The target was a bacterial transcriptional regulator of the ArsR family. The site spanned several of its helices and adjoining loops, and the starting design was an 89-residue, four-helix minibinder.

Target sequence: MDQELAIEAFAALAQDSRLAIFRLLVREGPGGLPVGEISRQLSIVPSTLSGHLGVLKRARLLKSTRHKREIHYAANLGAMSDLLRFMLEDCCNGRVENCGEIVSLLKSG

Starting binder: SEREIIEKLIKFLKNPENRRKYKRYLERFFRRRGRRFSPEIRRAIRATIEEIDELIEEAERSLKNGDKKFKVYAVLLFGLFFLFSNSAS

Modelled complex:
């Protein structure tokens, strides 16, 4: 995963509805949910939901599959694992002491 | 391991004083350098600050349950800090 893709992923999650959608799909697991069910559970009108799902899918945070006559969306946990690894490899080098300014800032108390 | 690192970071943020310091850091960084970021990234900073308590709780629950969802919450809690630190040149 490169930096540009990581930035796009964070931007996609940077809205309360999109974060709620993503967290719901993480809880549901690999099978995901059809669009209508996501709309009902989160009370997001379908036209708005479609836009949010598109943003999340473009950022590679969701996968879509056809299940009979419906499109199902599921969270792409592989992409999140890649993003976590990208963070930790560059920031922490495998150790929390190396997590840049967080550790430095909070130790100066 | 990644899990072990994330456990330490979450435990660190469970301390209310550390949480307040982290929130202040994000807010200060946003005020000083936020104009360099896209509107989406600026919204991501605000969302992290607003949701931080819930994200910490969910991450801790995931770590205790042994599922992989803690990776999601860790990215949401700390990913922006990492991006800011690397792009602050």
């Amino acid at each position: 995963m490169d930096q540009e893709l990581a930035i796009e992923a964070f931007a996609a999650l940077a809205q309360d509805s999109r974060l709620a959608i993503f967290r719901l799909l993480v809880r549901e697991g690999p099978g995901g949910l059809p669009v209508g069910e996501i709309s009902r559970q989160l009370s997001i009108v379908p036209s708005t939901l479609s836009g949010h799902l598109g943003v999340l899918k473009r950022a590679r945070l969701l996968k879509s599959t056809r299940h009979k006559r419906e499109i199902h969306y599921a969270a792409n946990l592989g992409a999140m694992s890649d993003l976590l690894r990208f963070m930790l490899e560059d920031c922490c080098n495998g150790r929390v002491e190396n997590c840049g300014e967080i550790v430095s800032l909070l130790k100066s108390g | 391991s990644e899990r072990e690192i994330i456990e330490k970071l979450i435990k660190f943020l469970k301390n209310p004083e550390n949480r307040r310091k982290y929130k202040r850091y994000l807010e200060r960084f946003f005020r000083r350098r936020g104009r360099r970021f896209s509107p989406e990234i600026r919204r991501a900073i605000r969302a992290t600050i607003e949701e931080i308590d819930e994200l910490i709780e969910e991450a801790e629950r995931s770590l205790k349950n042994g599922d992989k969802k803690f990776k999601v919450y860790a990215v949401l809690l700390f990913g922006l800090f990492f991006l800011f630190s690397n792009s602050a040149s």

All structures and outcomes here were model predictions, and none was checked by experiment. Substitutions always refer to the binder, and each variant was built on and compared with the running best, initially the starting design.

## Variant 1

Once F78M/L80M was made, the binder was predicted to grip the target more loosely. In helix 4, F78 had rested on target I102 and L80 on target F10. Methionine is hydrophobic but more flexible, and perhaps filled these spaces less firmly. No reliable pose emerged.

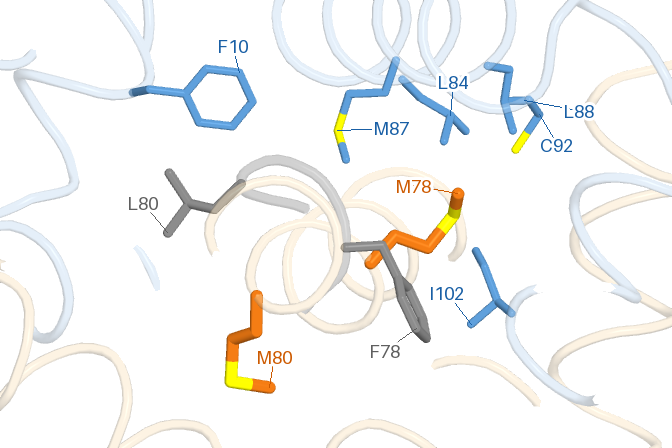
F78M/L80M near target F10 and I102, with old side chains gray, new ones orange and target residues blue. Throughout, dashed lines are the polar contacts of just the one model drawn; the text goes by what most predictions agree on, which may be fewer bonds.

## Variant 2

For E2K/E40D/A74Y/G79F, predicted binding was down. E2 had touched target L88, and E40 target A11. In helix 4, A74 and G79 had only grazed target M87 and its surroundings, so aromatic rings may have crowded the interface, though the pose was too uncertain to tell.

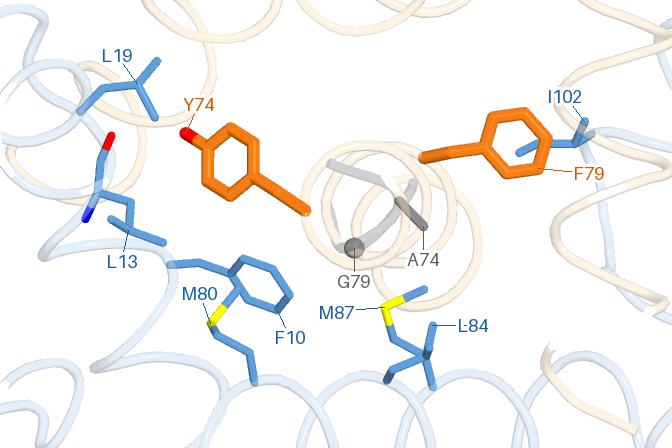
A74Y/G79F laid onto the earlier pose, near target F10, L84 and M87.

## Variant 3

After E2D/A74L, the binder was expected to bind more loosely, and its placement was unclear. Aspartate shortened the side chain lying against target L88, while leucine added bulk beside target L84 and M87. As with tyrosine, position 74 may have lacked room.

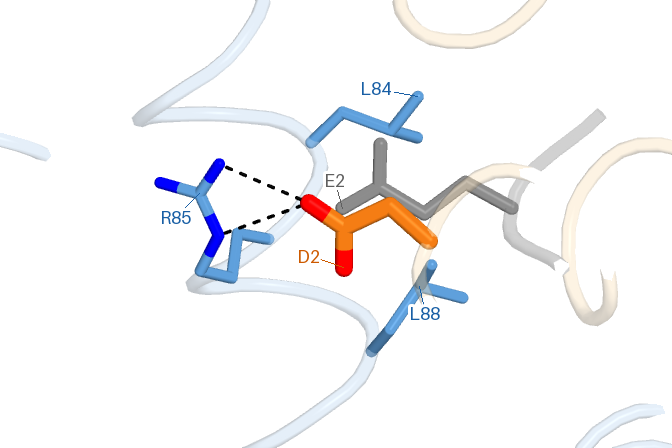
E2D near target L84, R85 and L88.

## Variant 4

Modelled binding after K8R/E54V/V72N/F82E was weaker, with no dependable pose. K8 had lacked a steady partner, but valine could not keep E54's salt bridge to target R23. Polar groups also replaced V72, against target F22, V26 and M80, and F82, against target M87 and C91. Any of these could have mattered.

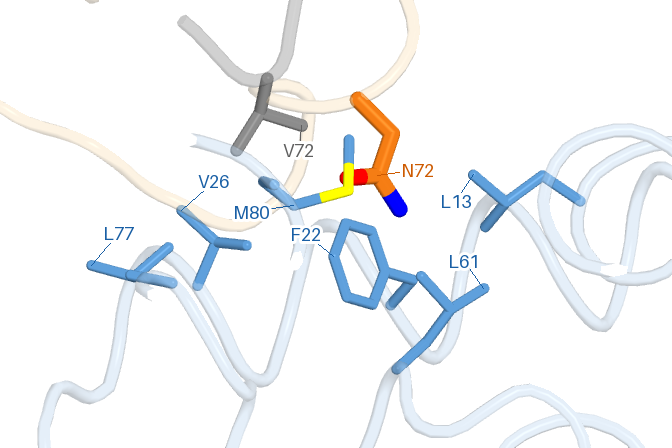
V72N laid onto the earlier pose, near target F22, V26 and M80.

## Variant 5

With I6Y/L9I/V72P/N86A, the predicted interface was worse and the pose unresolved. I6 had leaned on target L84, whereas L9 and N86 had contributed little. Proline, which lacks a backbone NH, may have distorted helix 4 where V72 met the target.

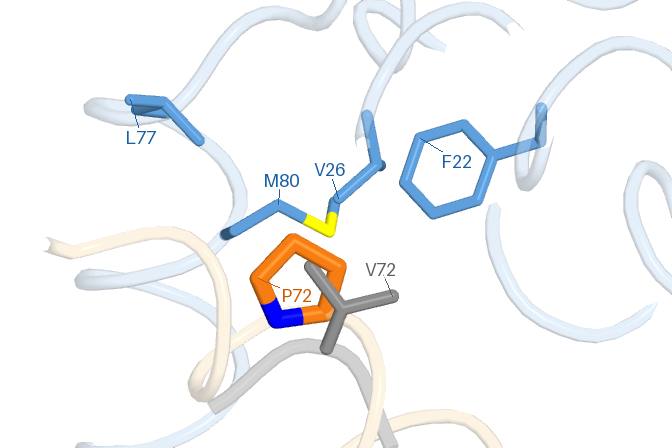
V72P near target F22, V26 and M80.

## Variant 6

E2D/I6F lowered the binder's computed affinity. Both positions lay in helix 1, facing target L88 and L84 respectively. A shorter acid or a broader ring might have spoiled that fit, but no trustworthy pose was available to distinguish them.

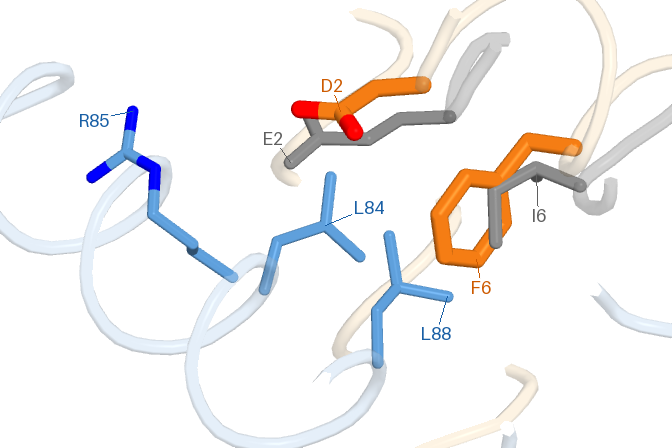
E2D/I6F near target L84, R85 and L88.

## Variant 7

With Y25W/G79M/L83V/N86L in place, the modelled grip loosened and the binder found no clear position. Y25, in helix 2, had covered target L105, and L83 had met target F10. Valine shortened that reach, while methionine and leucine enlarged marginal contacts. Extra hydrophobic bulk was apparently not enough.

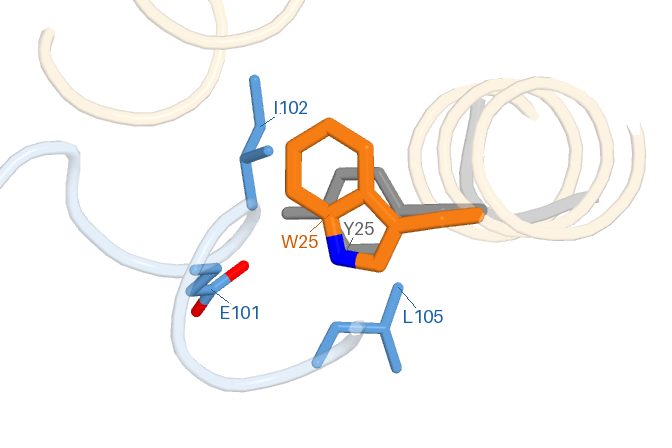
Y25W laid onto the earlier pose, near target E101, I102 and L105.

## Variant 8

The prediction for F12M/E51R/V75L/L76N was a drop in binding, without a credible pose. F12 had touched target L106, and V75 had nestled among target F10, M80, L83, L84 and M87. E51R turned a salt bridge with target R23 into likely repulsion, and L76N put an amide beside target L13 and L19.

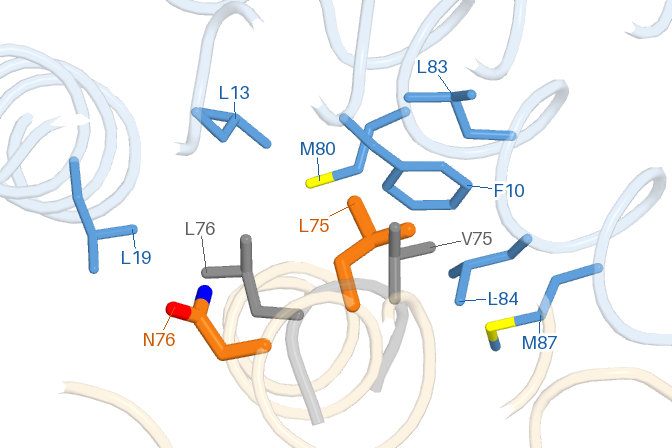
V75L/L76N near target F10, L13, L19 and M87.

## Variant 9

After K69E/S85R/N86T/S87Y, the binder was predicted to bind far more tightly. K69 had lain against target V26; in a shifted pose, E69 formed a salt bridge with target R27. Binder R85, replacing an uninvolved serine, paired with target E101, hydrogen-bonded to the target's D90 backbone and touched its C91. T86 and Y87 reached target Q3 and I7.

Complementary charges at both ends of helix 4 plausibly anchored the binder, although no substitution was tested alone. All four were carried forward in the new running best.

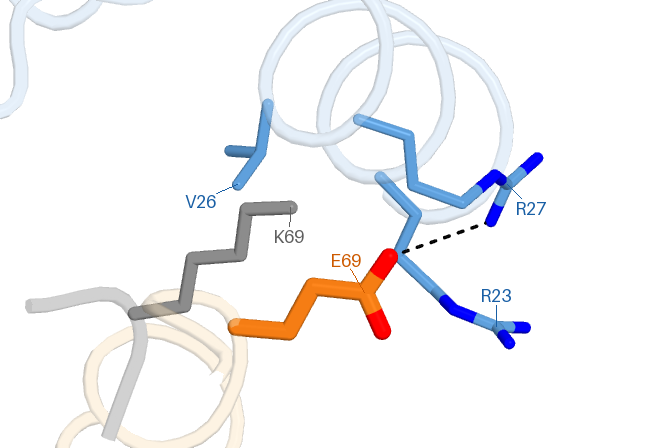
K69E near target R23, V26 and R27.

## Variant 10

Predicted binding after I45Q/K71A was much weaker, and the pose became uncertain. I45, in helix 3, had packed against target F10, an unpromising neighbor for polar glutamine. K71 had stretched along target M80 and L84 and hydrogen-bonded to target S81; alanine was probably too short to cover that surface.

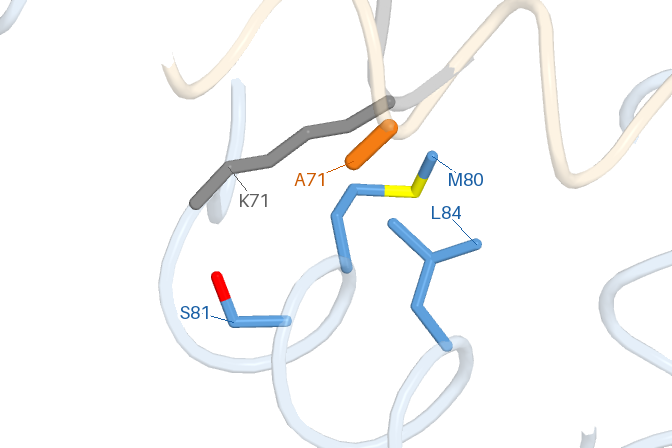
K71A laid onto the earlier pose, near target M80, S81 and L84.

## Variant 11

E4D/K8R/K71R/L76M gave a far worse modelled interface. Position 4 stayed clear of the target, and R8 lost lysine's contact with target V96. R71 kept its packing but not the bond to target S81. M76 held target L13 and A14 but released F10 and L19, suggesting that branched leucine fitted this hollow better.

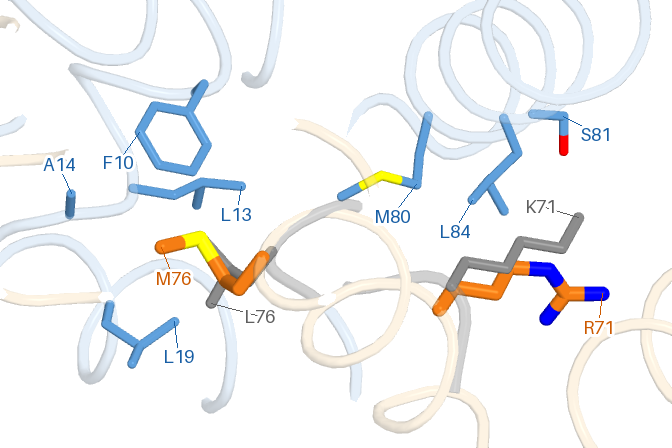
L76M/K71R near target F10, L19, M80 and S81.

## Variant 12

E4K/L83N left the binder with a much lower predicted affinity. Neither residue at position 4 engaged the target steadily. Binder L83 had spanned target I7 and F10, but asparagine kept only I7. The pose shifted, and A44 also left target F10, so this ring seemed to need nonpolar cover.

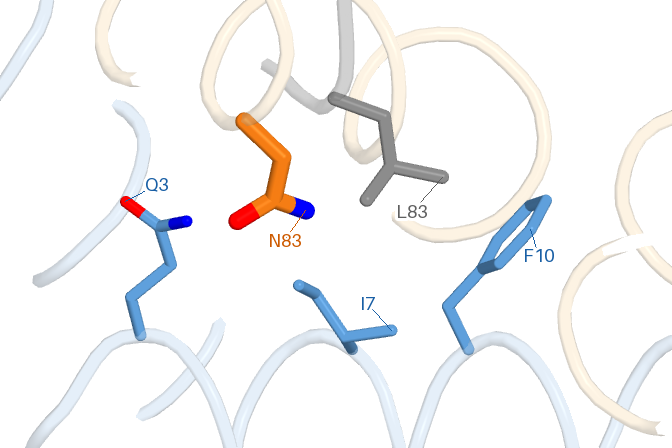
L83N near target Q3, I7 and F10.

## Variant 13

Once S1A/I6V/Y22Q/R85E was introduced, the computed grip was far looser, with no settled pose. S1 had no steady contact, but I6 had met target L84 and L88, and Y22 target L106. Reversing the charge of binder R85 put an acid near target D90 and E101, a plausible source of repulsion.

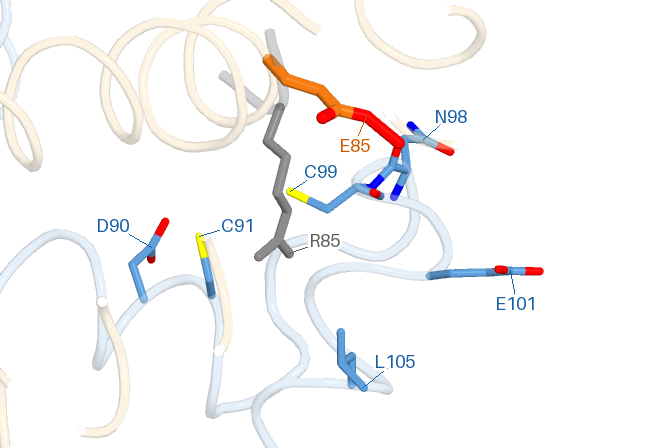
R85E near target D90, C91 and E101.

## Variant 14

For A44D/Y73E, predicted binding was sharply down and the placement doubtful. A44 had sat against target F10 and A11, where burying a carboxylate would be costly. Y73 had packed against and hydrogen-bonded to target R23; glutamate offered a complementary charge but gave up the ring.

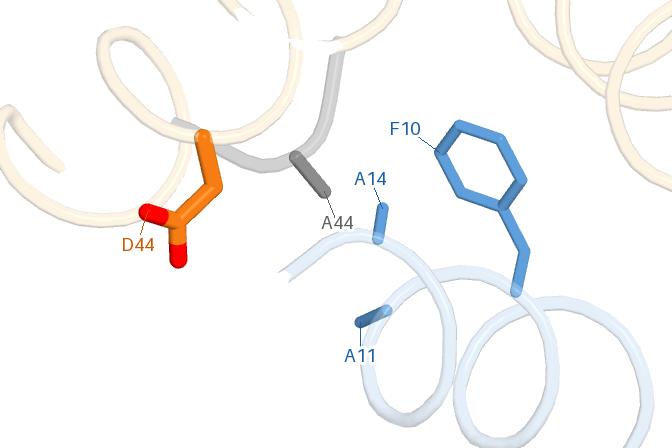
A44D laid onto the earlier pose, near target F10, A11 and A14.

## Variant 15

After L9R/K68E, the binder was expected to bind more tightly. Position 9 exchanged target I102 for target L88, while position 68 stayed on target L77. Binder F12 gained target L105, S108 and G109, although I5 and K8 lost contacts. These trades did not clearly explain the gain. Both substitutions entered the running best.

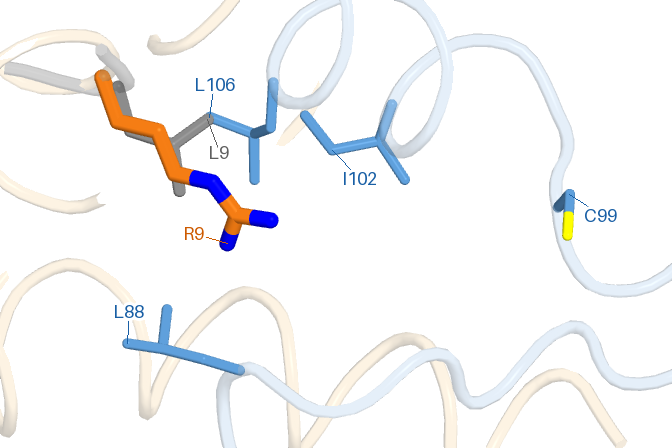
L9R near target L88, C99 and I102.

## Variant 16

Computed binding after Y22V/K71L/V72I/F82K was stronger. V22 kept target I102 but released L106. L71 traded target L84 and the S81 hydrogen bond for nonpolar packing on target L77 and M80. I72 retained target F22, exchanging L13 and M80 for R23 and V26.

K82 left target Q3 and A6 but still lay along target F86 and M87, adding a hydrogen bond to the F86 backbone and a salt bridge to target D90. Lysine's hydrocarbon stem and charged tip seemed suited to this boundary. The pose shifted, and R9 now hydrogen-bonded to the target's C99 backbone. All four substitutions were kept, their individual shares unknown.

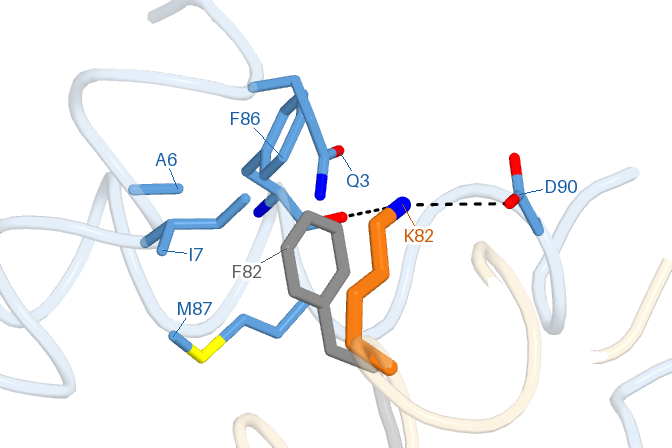
F82K near target F86, M87 and D90.

## Variant 17

With R9M/A47V/E69M/L71Q, the predicted interface was much worse and no pose was convincing. Methionines could replace neither R9's bond to the target backbone nor E69's salt bridges, now to both target R23 and R27. Glutamine made the contact with target L77 and M80 polar, while A47 had merely brushed target A14.

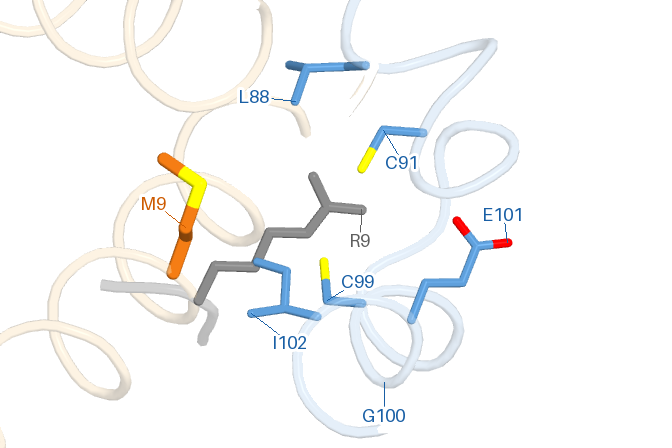
R9M near target C91, C99 and I102.

## Variant 18

K8R/E40L/I45E/L83N greatly reduced modelled affinity and left the pose undefined. K8, E40 and I45 had only skimmed the target. However, I45E and L83N both brought polar groups toward target F10, which may have repeated the problem seen earlier with L83N.

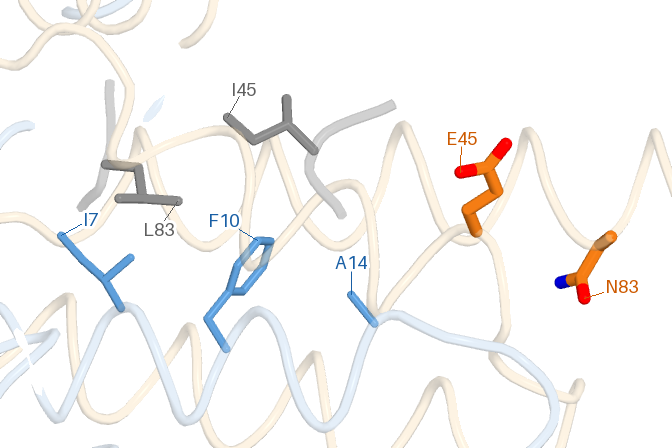
L83N/I45E laid onto the earlier pose, near target I7, F10 and A14.

## Variant 19

Once E2Q/L13V/K21S/Y73E was made, the predicted grip was far looser, with no reliable pose. Glutamine neutralized E2, which had formed a salt bridge with target R85. Binder L13 and K21 had reached target I102 and L106, and both were shortened. Y73E again removed the tyrosine bonded to target R23, though it was never tested alone.

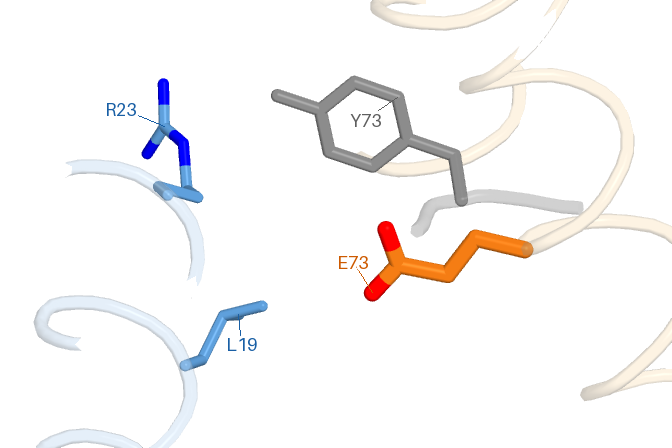
Y73E laid onto the earlier pose, near target L19 and R23.

## What the predictions favored

The overall best was variant 16, which carried L9R/Y22V/K68E/K69E/K71L/V72I/F82K/S85R/N86T/S87Y. It had a confidently modelled interface and was predicted to bind far better than the starting design.

Final binder: SEREIIEKRIKFLKNPENRRKVKRYLERFFRRRGRRFSPEIRRAIRATIEEIDELIEEAERSLKNGDEEFLIYAVLLFGLFKLFRTYAS

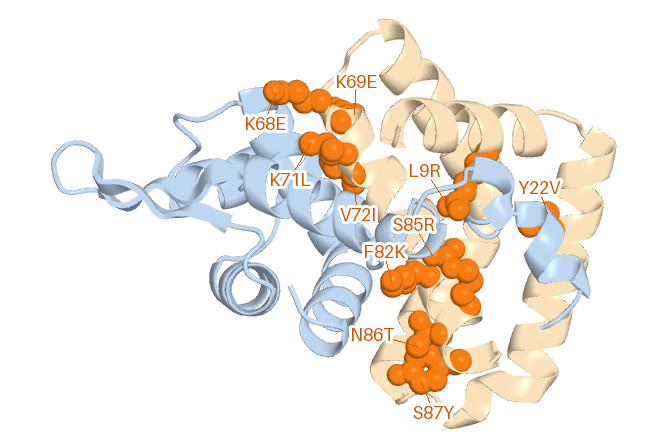
The final complex, with the target pale blue, the binder pale orange and the substituted side chains as orange spheres.

The predictions favored a hydrophobic face on binder helix 4. L71, I72, V75 and F78 covered the target's F22, V26, L77, M80, L84 and L88, while L76, L80 and L83, with a small A44 from helix 3, surrounded target F10. Binder F12, L13, V22, Y25 and F81 supplied nonpolar cover for target I102, L105 and L106.

At the rim, the models preferred matched polar partners: an acid at binder position 69 for target R23 and R27, another at 2 for target R85, lysine at 82 for target D90, arginine at 9 for the target's C99 backbone, and tyrosine at 73 for target R23. Binder R85 arrived with the large gain but made no steady contact in the final pose.

The features to avoid, mostly inferred from combined substitutions, were polar side chains at binder positions 44, 45, 72, 76 and 83, bulk at 74 and 79, proline at 72, and charges matching those of nearby target residues.